# Side-chain swaps in a minibinder against bacterial acylphosphatase

A tyrosine on a helix of bacterial acylphosphatase marks the site studied here, where two helices of an 88-residue minibinder meet its ring. All structures and binding outcomes below come from prediction, and none has been measured.

Target sequence: MSEIRKRIVFYGRVQGVGFRYTAKYLAQSLQLTGWVKNEWDGTVTMEIQGREPMINKLLVGLNQGHFITIEGMDTEEIPLEKESSFTVR

Starting binder sequence: MTKEEVYEKLLEYGKELDEVLENEELSEEEKQEFIDIIYAVANVLLDMMPELEELAEKAKEISEEYPKDFNPEEIIKKFKELVEELKQ

The tyrosine is target Y25. In the starting model, binder Y13 and E16 reach it from helix 1, and F34, I37, I38 and V41 from helix 2. Helix 2 also meets the target's G65–F67 loop near one end and target L26, S29, L30 and K57 toward the other, while helix 3 touches target H66. Each candidate is made from the running best, initially the starting design.

## Candidate 1: F34I

The F34I variant is predicted to be a worse binder than the running best. Binder F34, on helix 2, rests against target Y25, whereas the isoleucine variant cannot be placed confidently on the target. The starting interface may depend on the larger ring, and the swap is dropped.

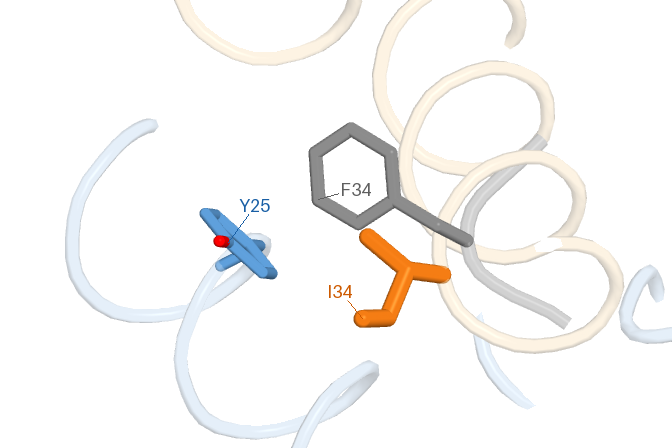
Binder F34I beside target Y25, with the old side chain gray, the new one orange and the target residue blue. These views use one predicted model apiece and draw its polar contacts as dashes; the text follows the consensus of the predictions, so the two can differ.

## Candidate 2: V44F

Predicted affinity following V44F turns out lower. Binder V44, farther along helix 2, contacts target L26, and phenylalanine leaves the complex without a reliable arrangement. Both side chains are nonpolar, which suggests a problem of size or shape.

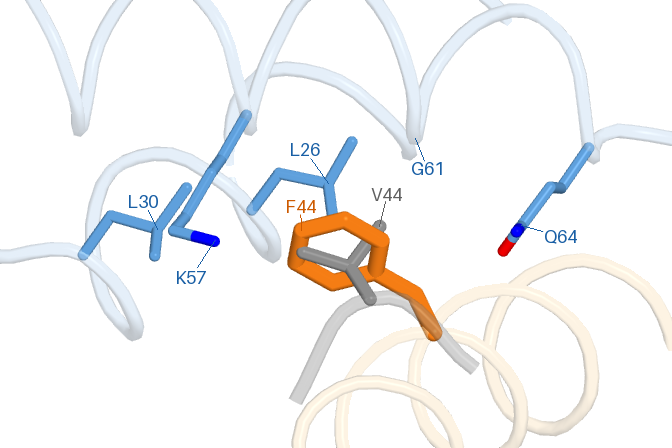
Binder V44F near target L26, L30 and K57.

## Candidate 3: V44R

The computed affinity of V44R is compromised. The valine contact with target L26 gives way to an uncertain binding mode. A long, charged arginine is plausibly hard to accommodate against a leucine.

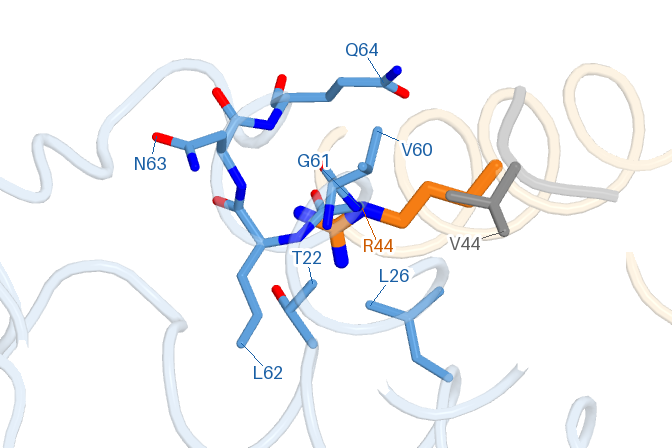
Binder V44R, laid onto the earlier design's pose, near target T22, L26 and Q64.

## Candidate 4: V44M

Benchmarked against the running best, V44M ranks lower for predicted binding. Methionine is flexible and nonpolar, yet it too yields no dependable placement. All three replacements are larger than valine, so the space beside target L26 appears limited. The starting design remains the running best.

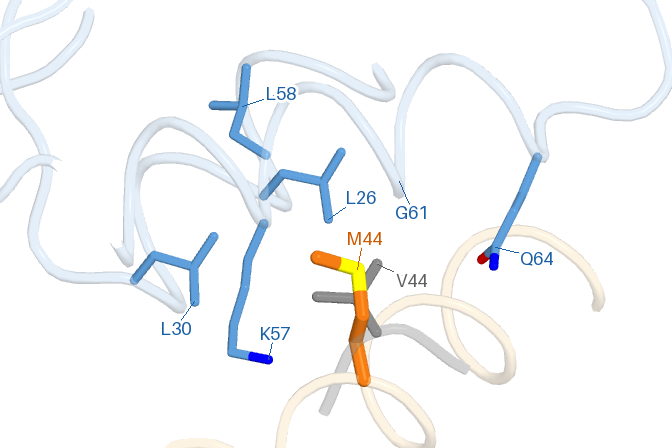
Binder V44M near target L26, L30 and G61.

## Candidate 5: K9L, E33L and I37S

When K9L, E33L and I37S are modeled together, the complex is greatly stabilized. On helix 1, binder K9 has no steady partner, whereas L9 meets target S29. On helix 2, binder E33 only grazes the target's G16–G18 loop, whereas L33 lies against the nonpolar target residues V17 and F67. Binder S37 keeps isoleucine's contacts with target Y21 and T22, gives up Y25, and forms hydrogen bonds to T22 and the G18 backbone. A backbone hydrogen bond also appears between binder S63 and target H66.

Both added nonpolar burial and a well-placed hydroxyl could contribute, but no swap can be credited alone. All three are carried forward.

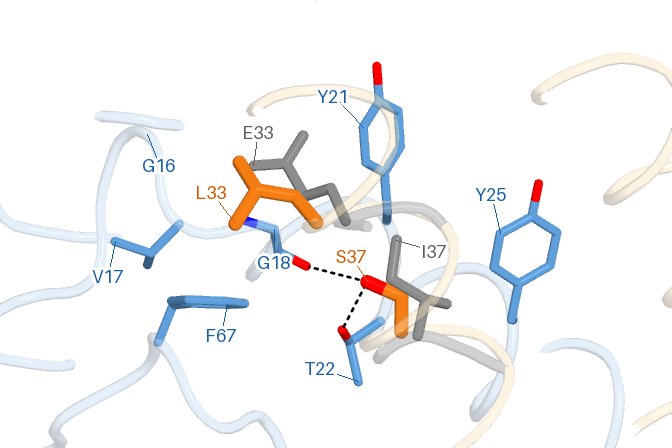
Binder I37S and E33L with target V17, G18, Y21, T22 and F67.

## Candidate 6: F34I

On this new background, the F34I variant looks like a better binder in the prediction. Either residue touches target Y21 and Y25, but the neighbors change: binder L33 gains target G18 and Y21, and binder S37 gains Y25, while the bond from binder S63 to target H66 is lost. The smaller side chain may let the remodeled helix 2 settle closer. Given candidate 1, its value evidently depends on the surrounding sequence. I34 is carried forward.

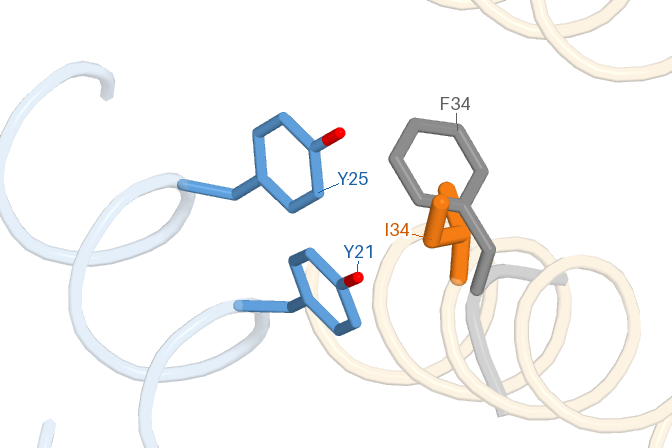
Binder F34I with target Y21 and Y25.

## Candidate 7: L45F

Modeled affinity following L45F is far lower. Binder L45, on helix 2, contacts target S29. Phenylalanine keeps S29 and adds target L30, but binder M48 loses target M54. The ring may disturb the fit at this end of the helix despite its extra contact, and leucine stays.

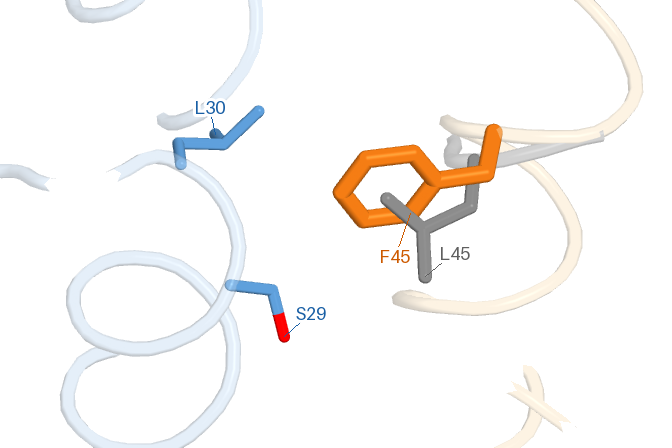
Binder L45F beside target S29 and L30.

## Candidate 8: I34K

Predicted affinity for I34K is compromised. Lysine retains target Y21 but not Y25, and the contacts that binder L33 and S37 gained in candidate 6 disappear, although binder S63 bonds to target H66 again. A charged, flexible chain seems a poorer match for the paired tyrosines, and I34 is kept.

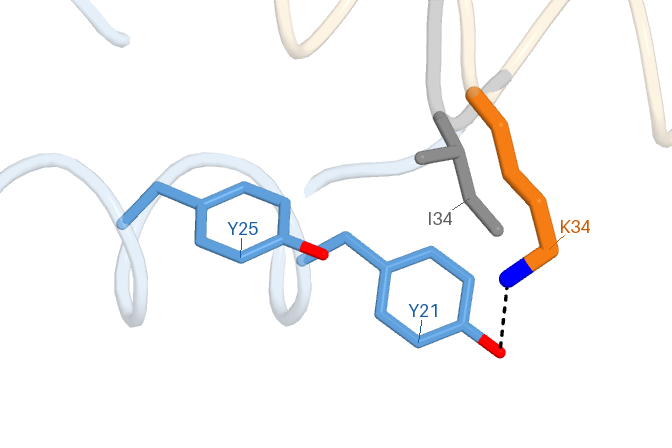
Binder I34K with target Y21 and Y25.

## Candidate 9: L33F, I34K and E64Y

Against the running best, the L33F, I34K and E64Y variant ranks far lower for predicted binding. Binder F33 gains target G16 but loses Y21, and binder K34 again lacks target Y25. Binder position 64, on helix 3, only brushes target H66 with either residue. Binder S63 regains its bond to H66, while binder A40 loses target Q64. The drop exceeds that of I34K alone, suggesting a further cost from one or both other swaps. None is retained.

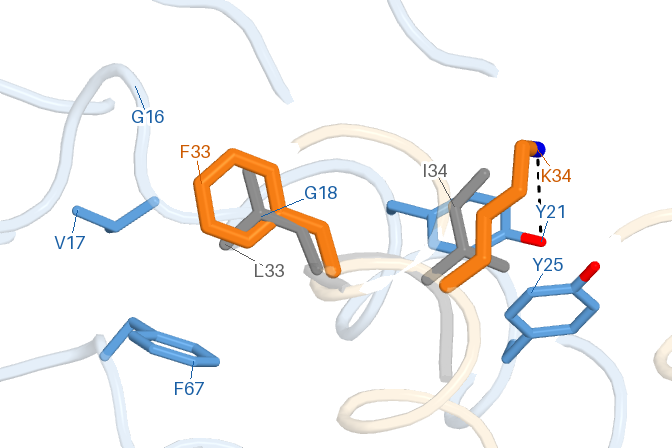
Binder L33F and I34K with target G16, V17, Y21, Y25 and F67.

## Candidate 10: L9M, A40R and V41M

When L9M, A40R and V41M are modeled, the complex is strongly destabilized. In the running best, binder L9 meets target S29, binder A40 meets target Q64, and binder V41 lies against target Y25 and L26. The variant has no trustworthy pose for comparison. Crowding in the middle of helix 2 is plausible, but the swaps cannot be separated, and all are discarded.

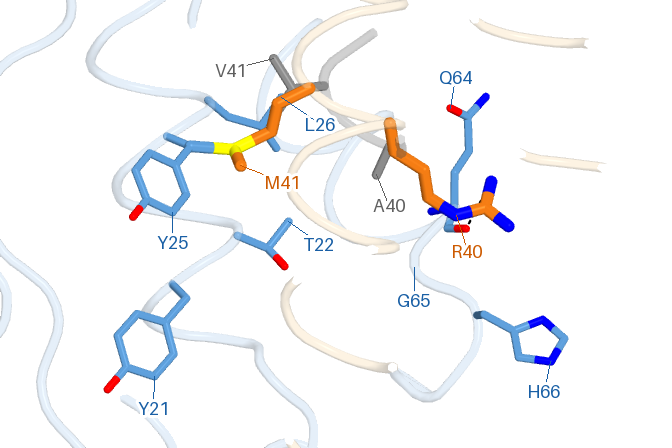
Binder V41M and A40R near target Y25, L26 and Q64.

## Candidate 11: A40Q, V41N and E64M

The A40Q, V41N and E64M variant is expected to be a much worse binder. Its position on the target is again unresolved. Glutamine adds bulk opposite target Q64, and asparagine puts a polar amide where valine covers target Y25 and L26. Either may matter more than the peripheral swap near target H66, though none is isolated. The running best is unchanged.

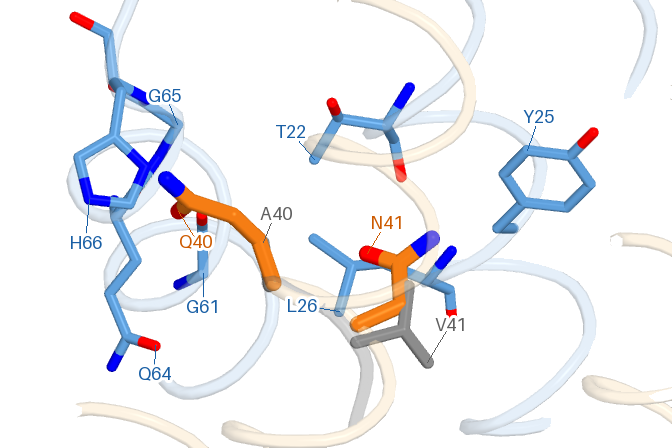
Binder V41N and A40Q, laid onto the earlier design's pose, near target Y25, L26 and Q64.

## Candidate 12: Q32M

Computed affinity following Q32M turns out higher. Both side chains, early in helix 2, contact target F67, and the backbone hydrogen bond between binder S63 and target H66 returns. Methionine's nonpolar thioether probably suits the aromatic ring better than glutamine's amide does. M32 joins the running best.

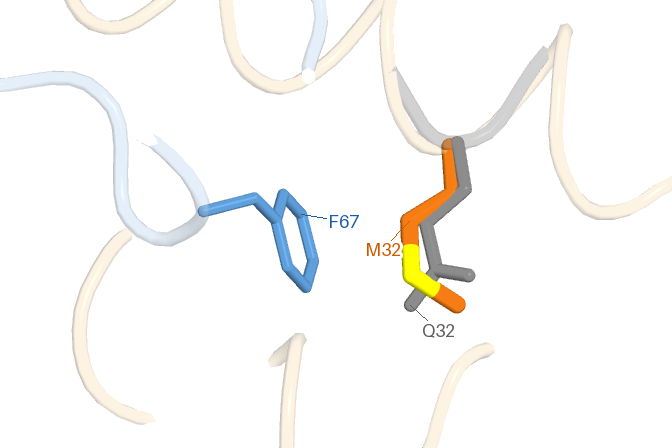
Binder Q32M beside target F67.

## Candidate 13: L9R

Predicted affinity for L9R is compromised. Arginine touches target S29 just as leucine does, so the contacts do not explain the decline. A charge may simply be less favorable here, and L9 is kept.

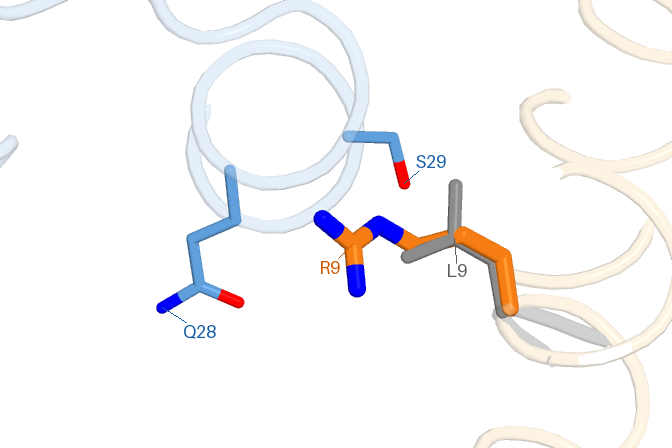
Binder L9R near target Q28 and S29.

## Candidate 14: E16D

Benchmarked against the running best, E16D ranks lower for modeled binding. Binder E16, on helix 1, both hydrogen-bonds to target Y25 and lies against it. Aspartate, one methylene shorter, keeps only the bond, and binder I34 and S37 also lose Y25. Glutamate's reach may hold the tyrosine where helix 2 can cover it, and E16 stays.

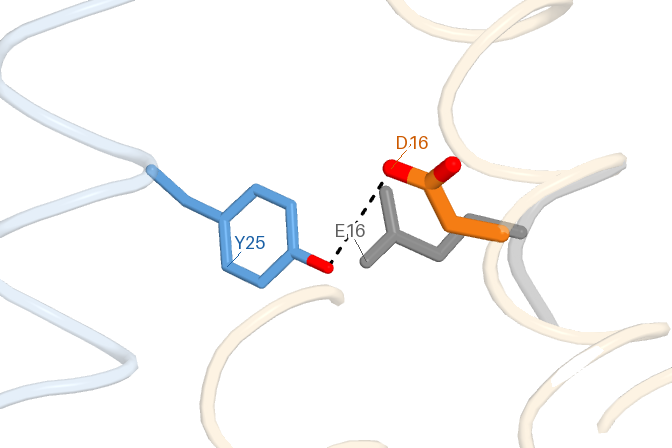
Binder E16D beside target Y25.

## Candidate 15: L33H, A40G and E64H

Modeling L33H, A40G and E64H gives a markedly destabilized complex. Binder H33 keeps target V17, G18 and F67 but loses Y21. Binder G40 scarcely reaches target Q64, binder H64 has no steady partner, and binder D36 loses target G65. Reduced nonpolar surface and glycine's weak helix propensity are both possible causes. The set is dropped.

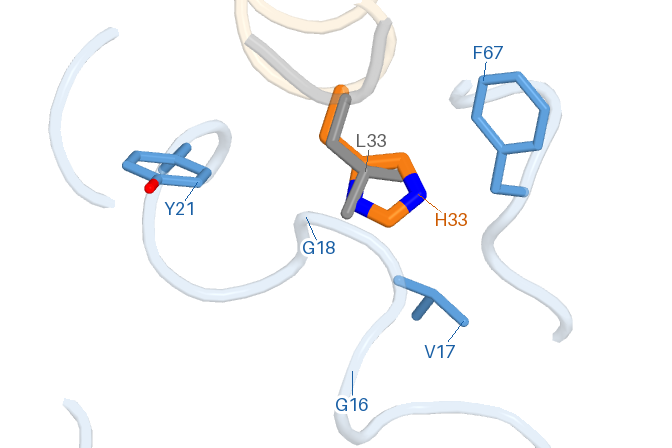
Binder L33H with target V17, G18, Y21 and F67.

## Candidate 16: M32V, M48G and S63A

The M32V, M48G and S63A variant looks like a worse binder in the prediction. Binder V32 still touches target F67, and binder A63 preserves the backbone bond to target H66. Binder M48, late in helix 2, spans target L30, M54 and K57, whereas glycine only skims K57. Uncovering that patch is a likely cause, although it is not tested alone. None of the swaps is kept.

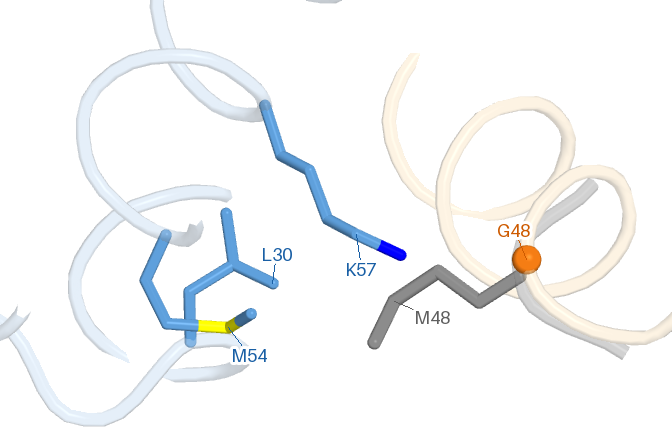
Binder M48G with target L30, M54 and K57.

## Candidate 17: I34L

Predicted affinity following I34L is essentially unchanged. Leucine contacts target Y21 and Y25 as isoleucine does, suggesting that aliphatic character and size matter more here than the position of the branch. The running best keeps I34.

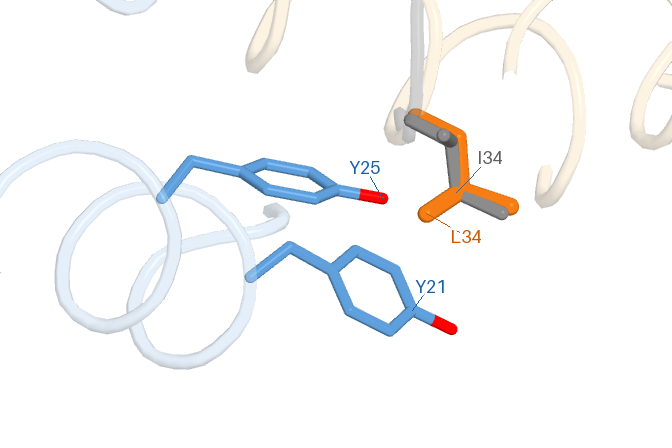
Binder I34L with target Y21 and Y25.

## Candidate 18: M1Y

Computed affinity for M1Y is severely compromised. Binder M1, in the N-terminal loop, hardly reaches target S29. Tyrosine forms a hydrogen bond to the S29 backbone, but binder L9 loses S29 and binder M48 loses target M54. The new bond may come at the expense of more useful packing, and M1 stays.

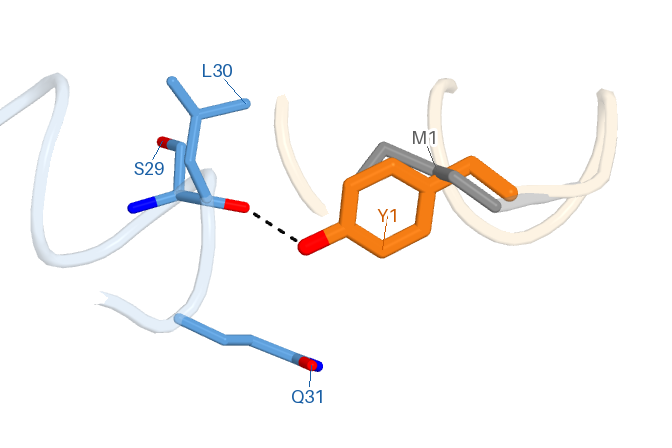
Binder M1Y near target S29, L30 and Q31.

## Candidate 19: S37L

Against the running best, S37L ranks far lower for predicted binding. Binder S37 hydrogen-bonds to the backbone of target G18 and T22 and to the T22 side chain, while touching Y21, T22 and Y25. Leucine keeps only the packing with T22 and Y25. Binder I34 also loses both target tyrosines, and binder Y13 loses its bond to the Y25 backbone. Serine's hydroxyl and small size probably both support a close approach, and it is retained.

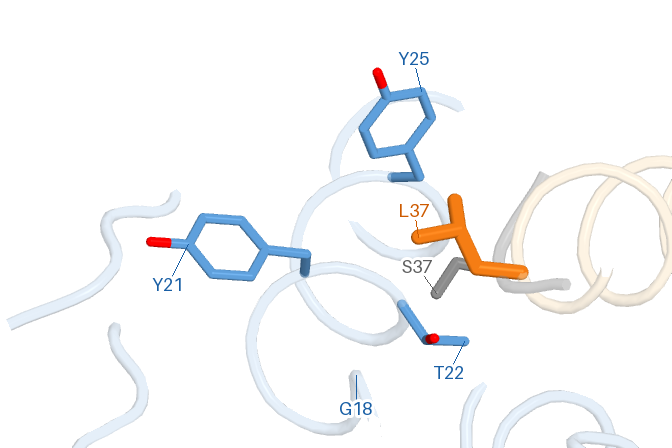
Binder S37L with target G18, Y21, T22 and Y25.

## The final design and what the target favors

The overall best is candidate 12, which carries K9L, Q32M, E33L, F34I and I37S. It is predicted to bind far better than the starting design, with a confidently modeled interface.

Final binder sequence: MTKEEVYELLLEYGKELDEVLENEELSEEEKMLIIDSIYAVANVLLDMMPELEELAEKAKEISEEYPKDFNPEEIIKKFKELVEELKQ

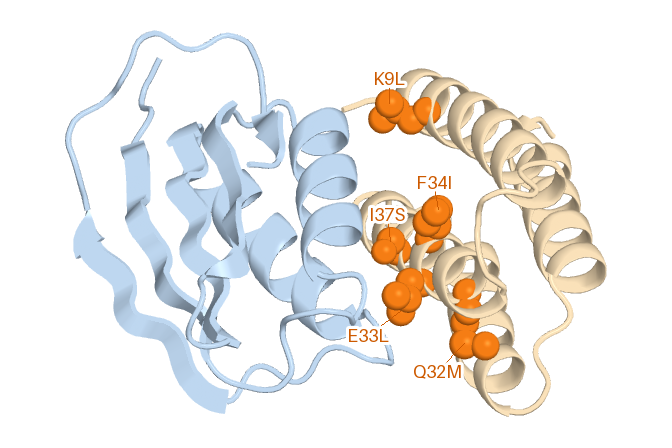
The whole final complex, with the target pale blue, the binder pale orange and the side chains that differ from the start as orange spheres.

The predictions favor a closely fitted helix 2 with nonpolar side chains around a small polar center. Serine at binder position 37 supplies that center, bonding to target G18 and T22. Methionine at binder position 32 and leucine at 33 cover target F67, with the leucine also reaching V17, G18 and Y21, while binder D36 hydrogen-bonds to target H66. In this setting, isoleucine or leucine at binder position 34 suits target Y21 and Y25. Binder Y13, I38 and a glutamate at 16 further enclose Y25.

Farther along, the models prefer compact binder residues: A40 against target Q64, and V41 and V44 against target L26, although the evidence for positions 40 and 41 comes only from combined swaps. Leucines at binder positions 9 and 45 meet target S29, and binder M48 covers target L30, M54 and K57.

The predictions disfavor added bulk at binder positions 37, 44 and 45, tyrosine at 1, positive charge at 9 or 34, a shorter acid at 16 and, less certainly, glycine at 40 or 48. A new contact or hydrogen bond is not enough when the neighboring residues lose their fit.